Client: The target is the phosphocarrier protein HPr from Streptomyces, with this sequence: MTDAPRAPLNTYYTEEQDIPTVERRLVVTEKAGLHARPAALFAQTAARYEGEVTVARSPEPADRPGAGREVSARSVLSLMTLNIRCGDEIVIRARGADGAEVVDALAAIAAPPPA

The starting antibody Fv, numbered sequentially along each chain, is: VH: QVQLVQSGAEVKKPGSSVKVSCKASGGTFSGSAISWVRQAPGQGLEWMGWIIPIGGMTNYAQKFQGRVIITADESSNTAYMELNSLKSEDTAVYYCAKEQVEEIGDGEKQNTGAFDIWGQGTMVTVSS VL: DIVLTQTPLSLPVSLGDQASISCRSSQSLLGSNGNNRLHWYLQKPGQSPKLLIYKASNRFSGVPDRFSGSGSGTDFTLKISRVEAEDLGVYFCSQGSGFYPLTFGAGTKLELK

This is the structural model for those sequences.
């Protein structure tokens, strides 16, 4: 029996192994980077989604510890090991039916829209 | 353990608005989402929306979009639900409820989608 | 929207009876992580709902072991091995964690014969 489509806002895909990884590359504009309160909000937002959600900080020429590692977005401790600051480039990846929604929500924390 | 304490019963006229509060006592919201769920007399439970008090992110059920405003004041550990343009069909008990969070290993946390703590409920009566 | 259909709507029992309540979902509630997104609550008269079982089969803290949940996908069952007076009330199933709006079954009233 074929499952009905899921509703991501209102429709779901039934073939989970075929659901692609959603990837978003962005520059962090949150003044605190992903430390303290923004890190907590980031991880708690990721904790709402069942699918795999990861983040990595892109390497820089004069690199700091943590560059290049891909860690779970649902772990505050792992997230803080990336040492993400304002101005850093990050990659957010999400797998699952709600991948686009979760990536949009996380991007808004790391790079909030202008007031 | 955390308890959710809601504001008292309200009697309202059609066309008016109501704002119900939900205060965390014995702790904080712990970063979890707080949902609002209502129950009309003799009827089942109806989810209205949620807020994550840290940061104020919300999600509203489509049925209530445009009429409901969910807010939170993190400094007072209080969430609010405002329902506008009241009708007699809005007569119900309004509950706030906290989403359950499980630790799933290696510092990761996952919401289960269950509500592990509920407020005592607030009766809102809308009558002419 | 996901519709949860509970049966029966009313379940008369004698104390000490075994009771069984069914919840059927219009869509599979089995997530890609292997969790069933189906939960059970008890609402006693004049009280707010209380969580009994989460993710189909996990007993919430403080819930007696006479309560058990089972099922997967679309068909779920709550069982009470020996009904006590404090178990009387309305039982709801719910779904949530990835499907909006979150929805509830209509309830099953467990009452004395």
């Amino acid at each position: 029996m074929t499952d009905a489509p899921r509703a991501p806002l209102n429709t779901y895909y039934t073939e989970e192994q075929d659901i692609p990884t959603v990837e978003r590359r962005l520059v962090v504009t949150e003044k605190a980077g992903l430390h303290a309160r923004p890190a907590a909000l980031f991880a708690q937002t990721a904790a709402r989604y069942e699918g795999e959600v990861t983040v990595a900080r892109s390497p820089e020429p004069a690199d700091r510890p943590g560059a290049g590692r891909e860690v779970s977005a649902r772990s505050v401790l792992s997230l803080m090991t990336l040492n993400i600051r304002c101005g850093d480039e990050i990659v957010i990846r999400a797998r699952g039916a709600d991948g686009a929604e979760v990536v949009d929500a996380l991007a808004a924390i790391a790079a909030p829209p202008p007031a | 353990q955390v308890q959710l304490v809601q504001s008292g019963a309200e009697v309202k006229k059609p066309g008016s608005s109501v704002k119900v509060s939900c205060k965390a006592s014995g702790g904080t919201f712990s970063g979890s989402a707080i949902s609002w769920v209502r129950q009309a007399p003799g009827q089942g439970l109806e989810w209205m929306g949620w807020i994550i008090p840290i940061g104020g992110m919300t999600n509203y059920a489509q049925k209530f979009q445009g009429r409901v405003i969910i807010t939170a004041d993190e400094s007072s550990n209080t969430a609010y639900m405002e329902l506008n343009s009241l009708k007699s069909e809005d007569t119900a008990v309004y509950y706030c409820a906290k989403e359950q969070v499980e630790e799933i290993g290696d510092g990761e946390k996952q919401n289960t989608g269950a509500f592990d703590i509920w407020g005592q409920g607030t009766m809102v009566t809308v009558s002419s | 929207d996901i519709v949860l259909t509970q049966t029966p709507l009313s379940l008369p029992v004698s104390l000490g009876d075994q009771a069984s309540i069914s919840c059927r979902s219009s869509q599979s509630l089995l997530g890609s992580n292997g969790n069933n997104r189906l939960h059970w609550y008890l609402q006693k008269p004049g009280q707010s709902p209380k969580l009994l079982i989460y993710k189909a089969s996990n007993r919430f803290s403080g819930v007696p072991d006479r309560f058990s949940g089972s099922g997967s996908g679309t068909d779920f069952t709550l069982k009470i091995s020996r009904v006590e007076a404090e178990d009387l009330g309305v039982y709801f199933c719910s779904q949530g964690s990835g499907f909006y709006p979150l929805t509830f079954g209509a309830g099953t009233k467990l009452e004395l014969k």

Consultant: Every structure and effect on binding here is a computed prediction, presumably a reasonable guess, but not a measurement.

Client: What does S to K at position 32 of the light chain do?

Consultant: Predicted affinity decreases sharply. This CDR-L1 serine has no consistent contact with the target, yet with lysine the complex cannot be modelled reliably. The contacts don't explain why.

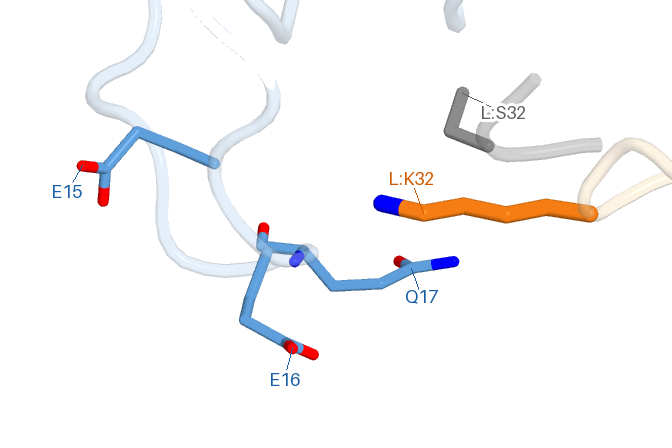
Light S to K at position 32 near target E15, E16 and Q17, with the old side chain gray, the new one orange and target residues blue. Throughout, dashed lines are the polar contacts of just the one model drawn; the description keeps to bonds found in a majority of the models.

Client: And I to H at heavy position 54?

Consultant: It is expected to reduce affinity greatly. The CDR-H2 isoleucine rests against L41 on a target helix, while histidine yields no dependable binding arrangement. A polar ring probably makes a poor partner for leucine.

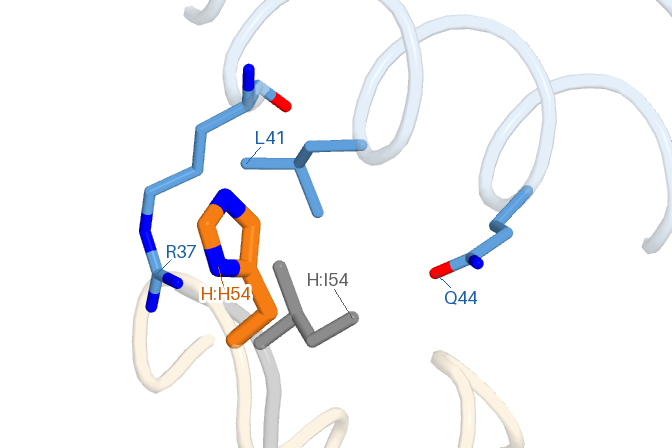
Heavy I to H at position 54, overlaid on the incumbent's pose, with target R37, L41 and Q44.

Client: How about Y to F at light position 100?

Consultant: Predicted affinity increases. The CDR-L3 tyrosine has no lasting contact, whereas phenylalanine settles against target Y49, D98 and E101. Without the hydroxyl, the ring may be easier to tuck in. This design becomes the incumbent.

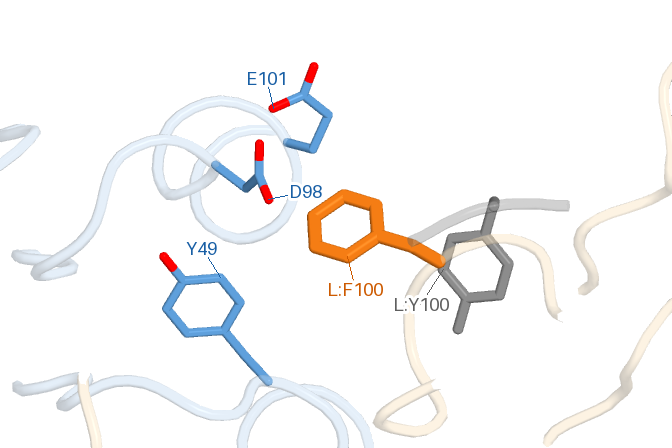
Light Y to F at position 100, overlaid in the variant's pose, with target Y49, D98 and E101.

Client: What follows from K to Y at heavy position 109?

Consultant: A large decrease in predicted affinity. The CDR-H3 lysine only brushes target A47 and R74, but tyrosine leaves the binding mode uncertain. Perhaps a stiff ring cannot fit where a flexible chain does.

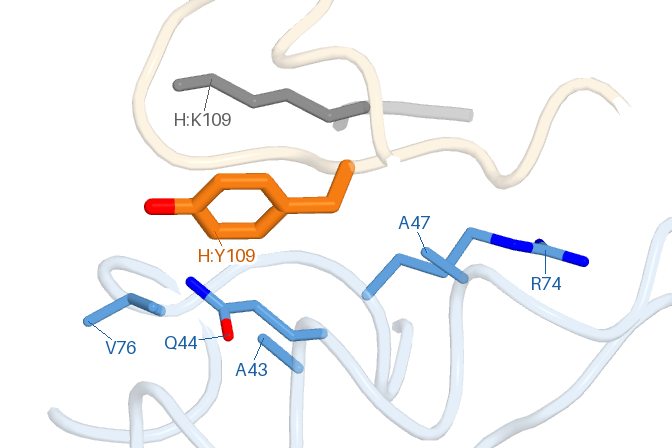
Heavy K to Y at position 109, with target A43, Q44, A47, R74 and V76.

Client: The next step combines I to Q at heavy position 52 with Q to N at heavy position 110. What happens?

Consultant: Together they are expected to reduce affinity severely. Heavy I52 lies against target L41, T45 and R48, and heavy Q110 hydrogen-bonds to the backbone of target A47 and Y49. The variant has no trustworthy placement. Glutamine adds polarity and asparagine shortens the reach, so either could be responsible.

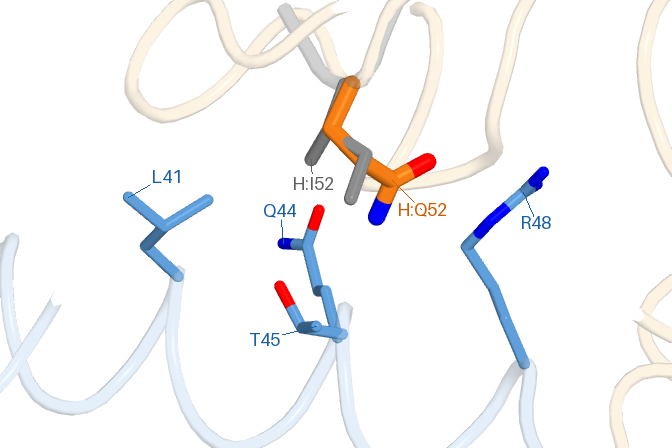
Heavy I to Q at position 52, overlaid on the incumbent's pose, with target L41, Q44, T45 and R48.

Client: And N to G at light position 33?

Consultant: This mutation is expected to enhance affinity, and it joins the incumbent. Asparagine touches target E50 and hydrogen-bonds to its backbone. Glycine bonds to E50 through its own backbone, as light S32 and G34 now do too. Heavy Q110 switches a backbone partner from target A47 to E50, and light R37 loses its salt bridge to E50. Glycine's flexibility plausibly lets CDR-L1 wrap around the glutamate.

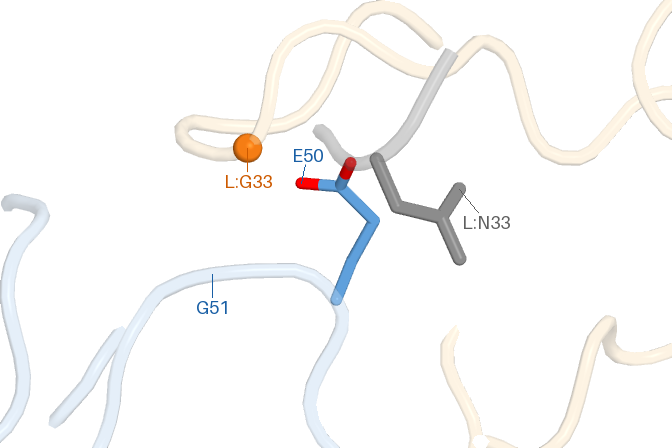
Light N to G at position 33, with target E50 and G51.

Client: What about G to P at heavy position 107?

Consultant: Predicted affinity decreases steeply. The glycine grazes target R74 and S75, and with proline no reliable complex emerges. Proline restricts the backbone and removes its amide hydrogen, which may distort CDR-H3.

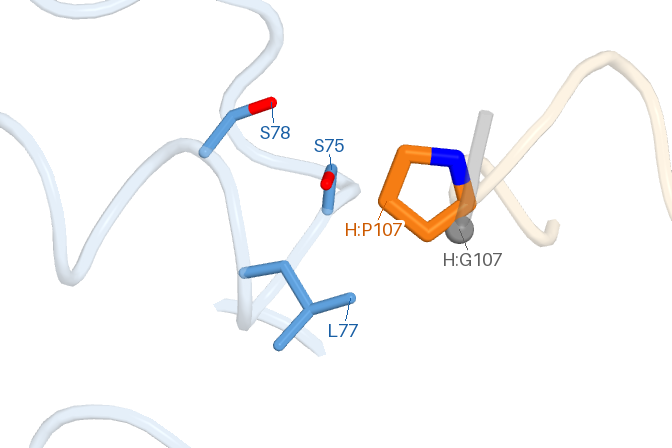
Heavy G to P at position 107, overlaid on the incumbent's pose, with target S75, L77 and S78.

Client: How does G to A at heavy position 31 fare?

Consultant: Predicted affinity is essentially unchanged. Both residues only skim target Q44 from CDR-H1, so the methyl group seems to add little. The incumbent keeps glycine.

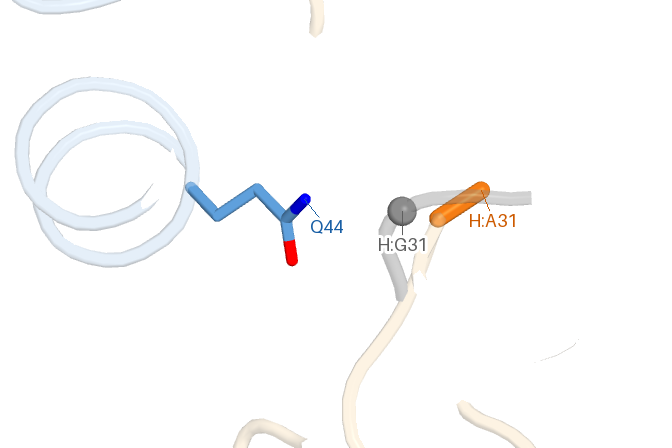
Heavy G to A at position 31, with target Q44.

Client: And F to I at heavy position 29, with G to S at heavy position 107?

Consultant: The pair increases predicted affinity, and both mutations are carried forward. Heavy position 29 engages the target with neither residue. At heavy 107, serine replaces a glancing contact, hydrogen-bonding to target S75 and leaning on target L77, though heavy K109 loses a backbone hydrogen bond to target R74. The small hydroxyl suits a serine partner, but this step cannot separate the two mutations' effects.

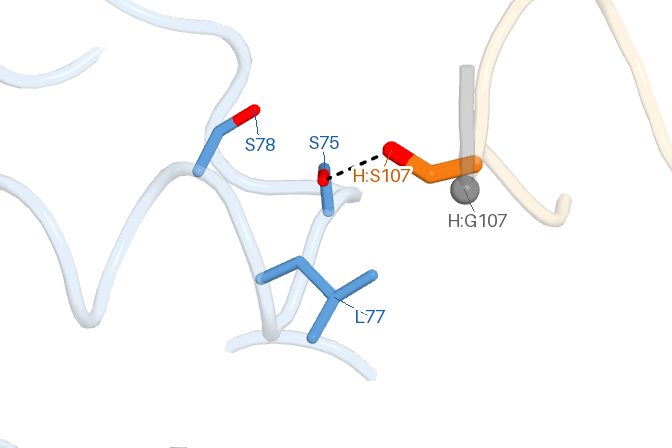
Heavy G to S at position 107, with target S75, L77 and S78.

Client: What does E to D at heavy position 99 do?

Consultant: Expect it to reduce affinity substantially. The glutamate forms a salt bridge with target R48, and the aspartate variant cannot be placed with confidence. The charge is the same, so reach probably matters.

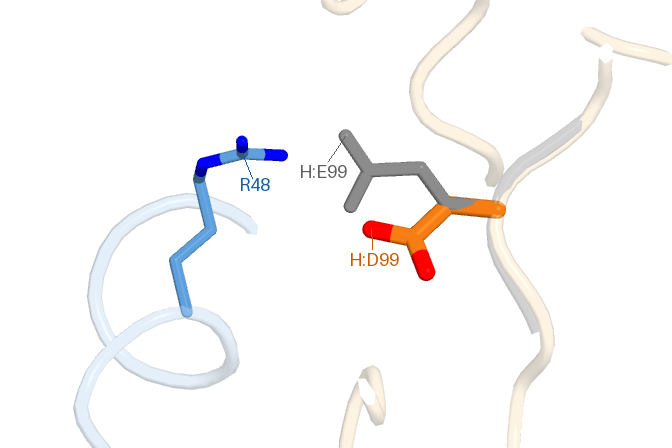
Heavy E to D at position 99, overlaid on the incumbent's pose, with target R48.

Client: What about I to L at heavy position 52, plus R to K at light position 37?

Consultant: Predicted affinity decreases, so neither is kept. Heavy I52 now contacts target L41 and Q44, while leucine meets L41, T45 and R48. Lysine still touches target E50 but lacks arginine's hydrogen bond to the target R48 backbone. Light F100 also shifts from target E101 to D98. The lost bond may matter, but so may the altered packing.

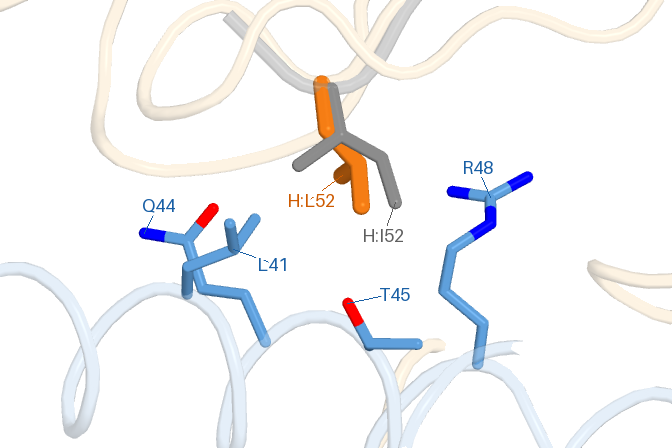
Heavy I to L at position 52, overlaid in the variant's pose, with target L41, Q44, T45 and R48.

Client: And G to D at light position 31?

Consultant: There is a large decrease in predicted affinity. Glycine lightly touches target E50, and aspartate gives no credible binding arrangement. Repulsion between neighboring carboxylates is a likely cause.

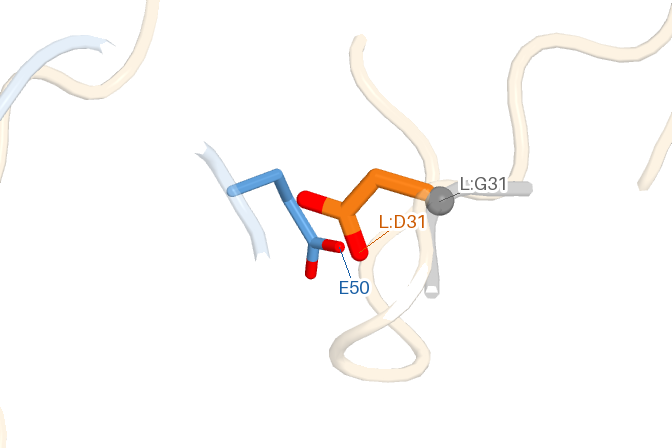
Light G to D at position 31, overlaid on the incumbent's pose, with target E50.

Client: What comes of E to H at heavy position 108, with G to S at light position 33?

Consultant: This step is expected to reduce affinity greatly. Heavy E108 hydrogen-bonds to target S72 and pairs with target R74, while light G33 bonds to target E50. The variant's binding mode is unresolved. Histidine lacks the negative charge and serine may constrain CDR-L1, so the cause is ambiguous.

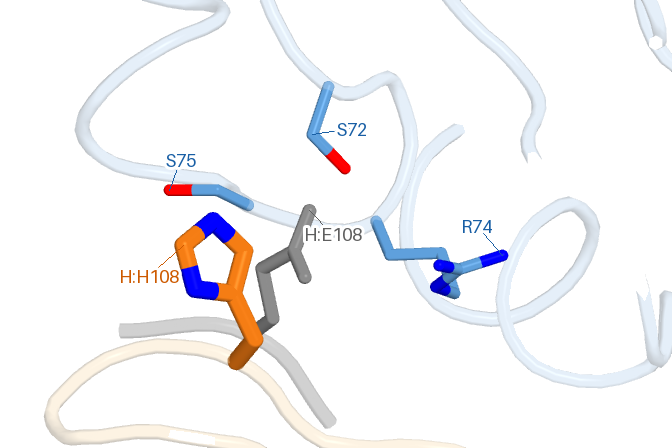
Heavy E to H at position 108, overlaid on the incumbent's pose, with target S72, R74 and S75.

Client: And E to I at heavy position 108, with Q to Y at heavy position 110?

Consultant: Predicted affinity decreases sharply, and no dependable complex forms in the model. Isoleucine cannot replace glutamate's bonds to target S72 and R74. Tyrosine may be too bulky where glutamine touches target R74 and bonds to the backbone of target Y49 and E50. Either change could account for it.

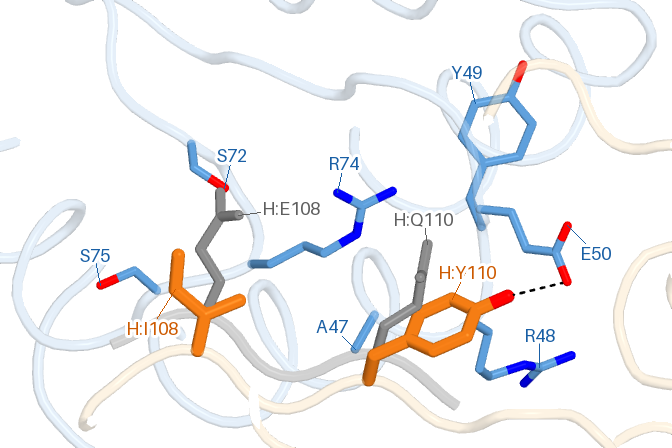
Heavy Q to Y at position 110 and E to I at position 108, with target A47, R48, Y49, E50, S72, R74 and S75.

Client: What about N to I at light position 35?

Consultant: It is expected to reduce affinity. Asparagine holds target E50 through both backbone and side chain, whereas isoleucine makes no persistent contact. New contacts from light F99 to target A105 and light F100 to target D98 apparently do not compensate, and the incumbent stands.

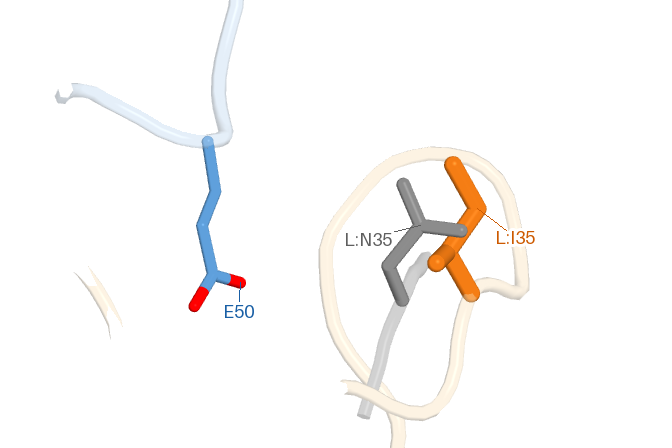
Light N to I at position 35, with target E50.

Client: Which design is best overall?

Consultant: The incumbent, whose predicted affinity is far above the start's. It carries F to I at heavy 29, G to S at heavy 107, N to G at light 33 and Y to F at light 100. Its sequence is: VH: QVQLVQSGAEVKKPGSSVKVSCKASGGTISGSAISWVRQAPGQGLEWMGWIIPIGGMTNYAQKFQGRVIITADESSNTAYMELNSLKSEDTAVYYCAKEQVEEIGDSEKQNTGAFDIWGQGTMVTVSS VL: DIVLTQTPLSLPVSLGDQASISCRSSQSLLGSGGNNRLHWYLQKPGQSPKLLIYKASNRFSGVPDRFSGSGSGTDFTLKISRVEAEDLGVYFCSQGSGFFPLTFGAGTKLELK

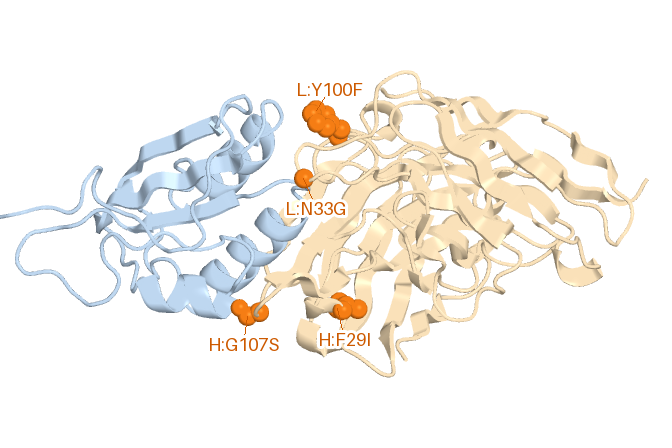
The final complex, with the target pale blue, the binder pale orange and side chains that differ from the start as orange spheres.

Client: So what does this target want from a binder?

Consultant: The predictions favor surrounding target E50 with hydrogen-bond donors from CDR-L1, with glycine at light 33 and asparagine at light 35. They favor glutamate at heavy 99 for target R48, isoleucine at heavy 54 by target L41, and phenylalanine at light 100 by target E101.

Paired mutations give less certain support to heavy I52 by target L41, heavy S107 by target S75, heavy E108 by target R74, and heavy Q110 and light R37 along the target backbone.

The predictions disfavor an acid at light 31, lysine at light 32, proline at heavy 107, tyrosine at heavy 109, and shortening the glutamate that reaches target R48.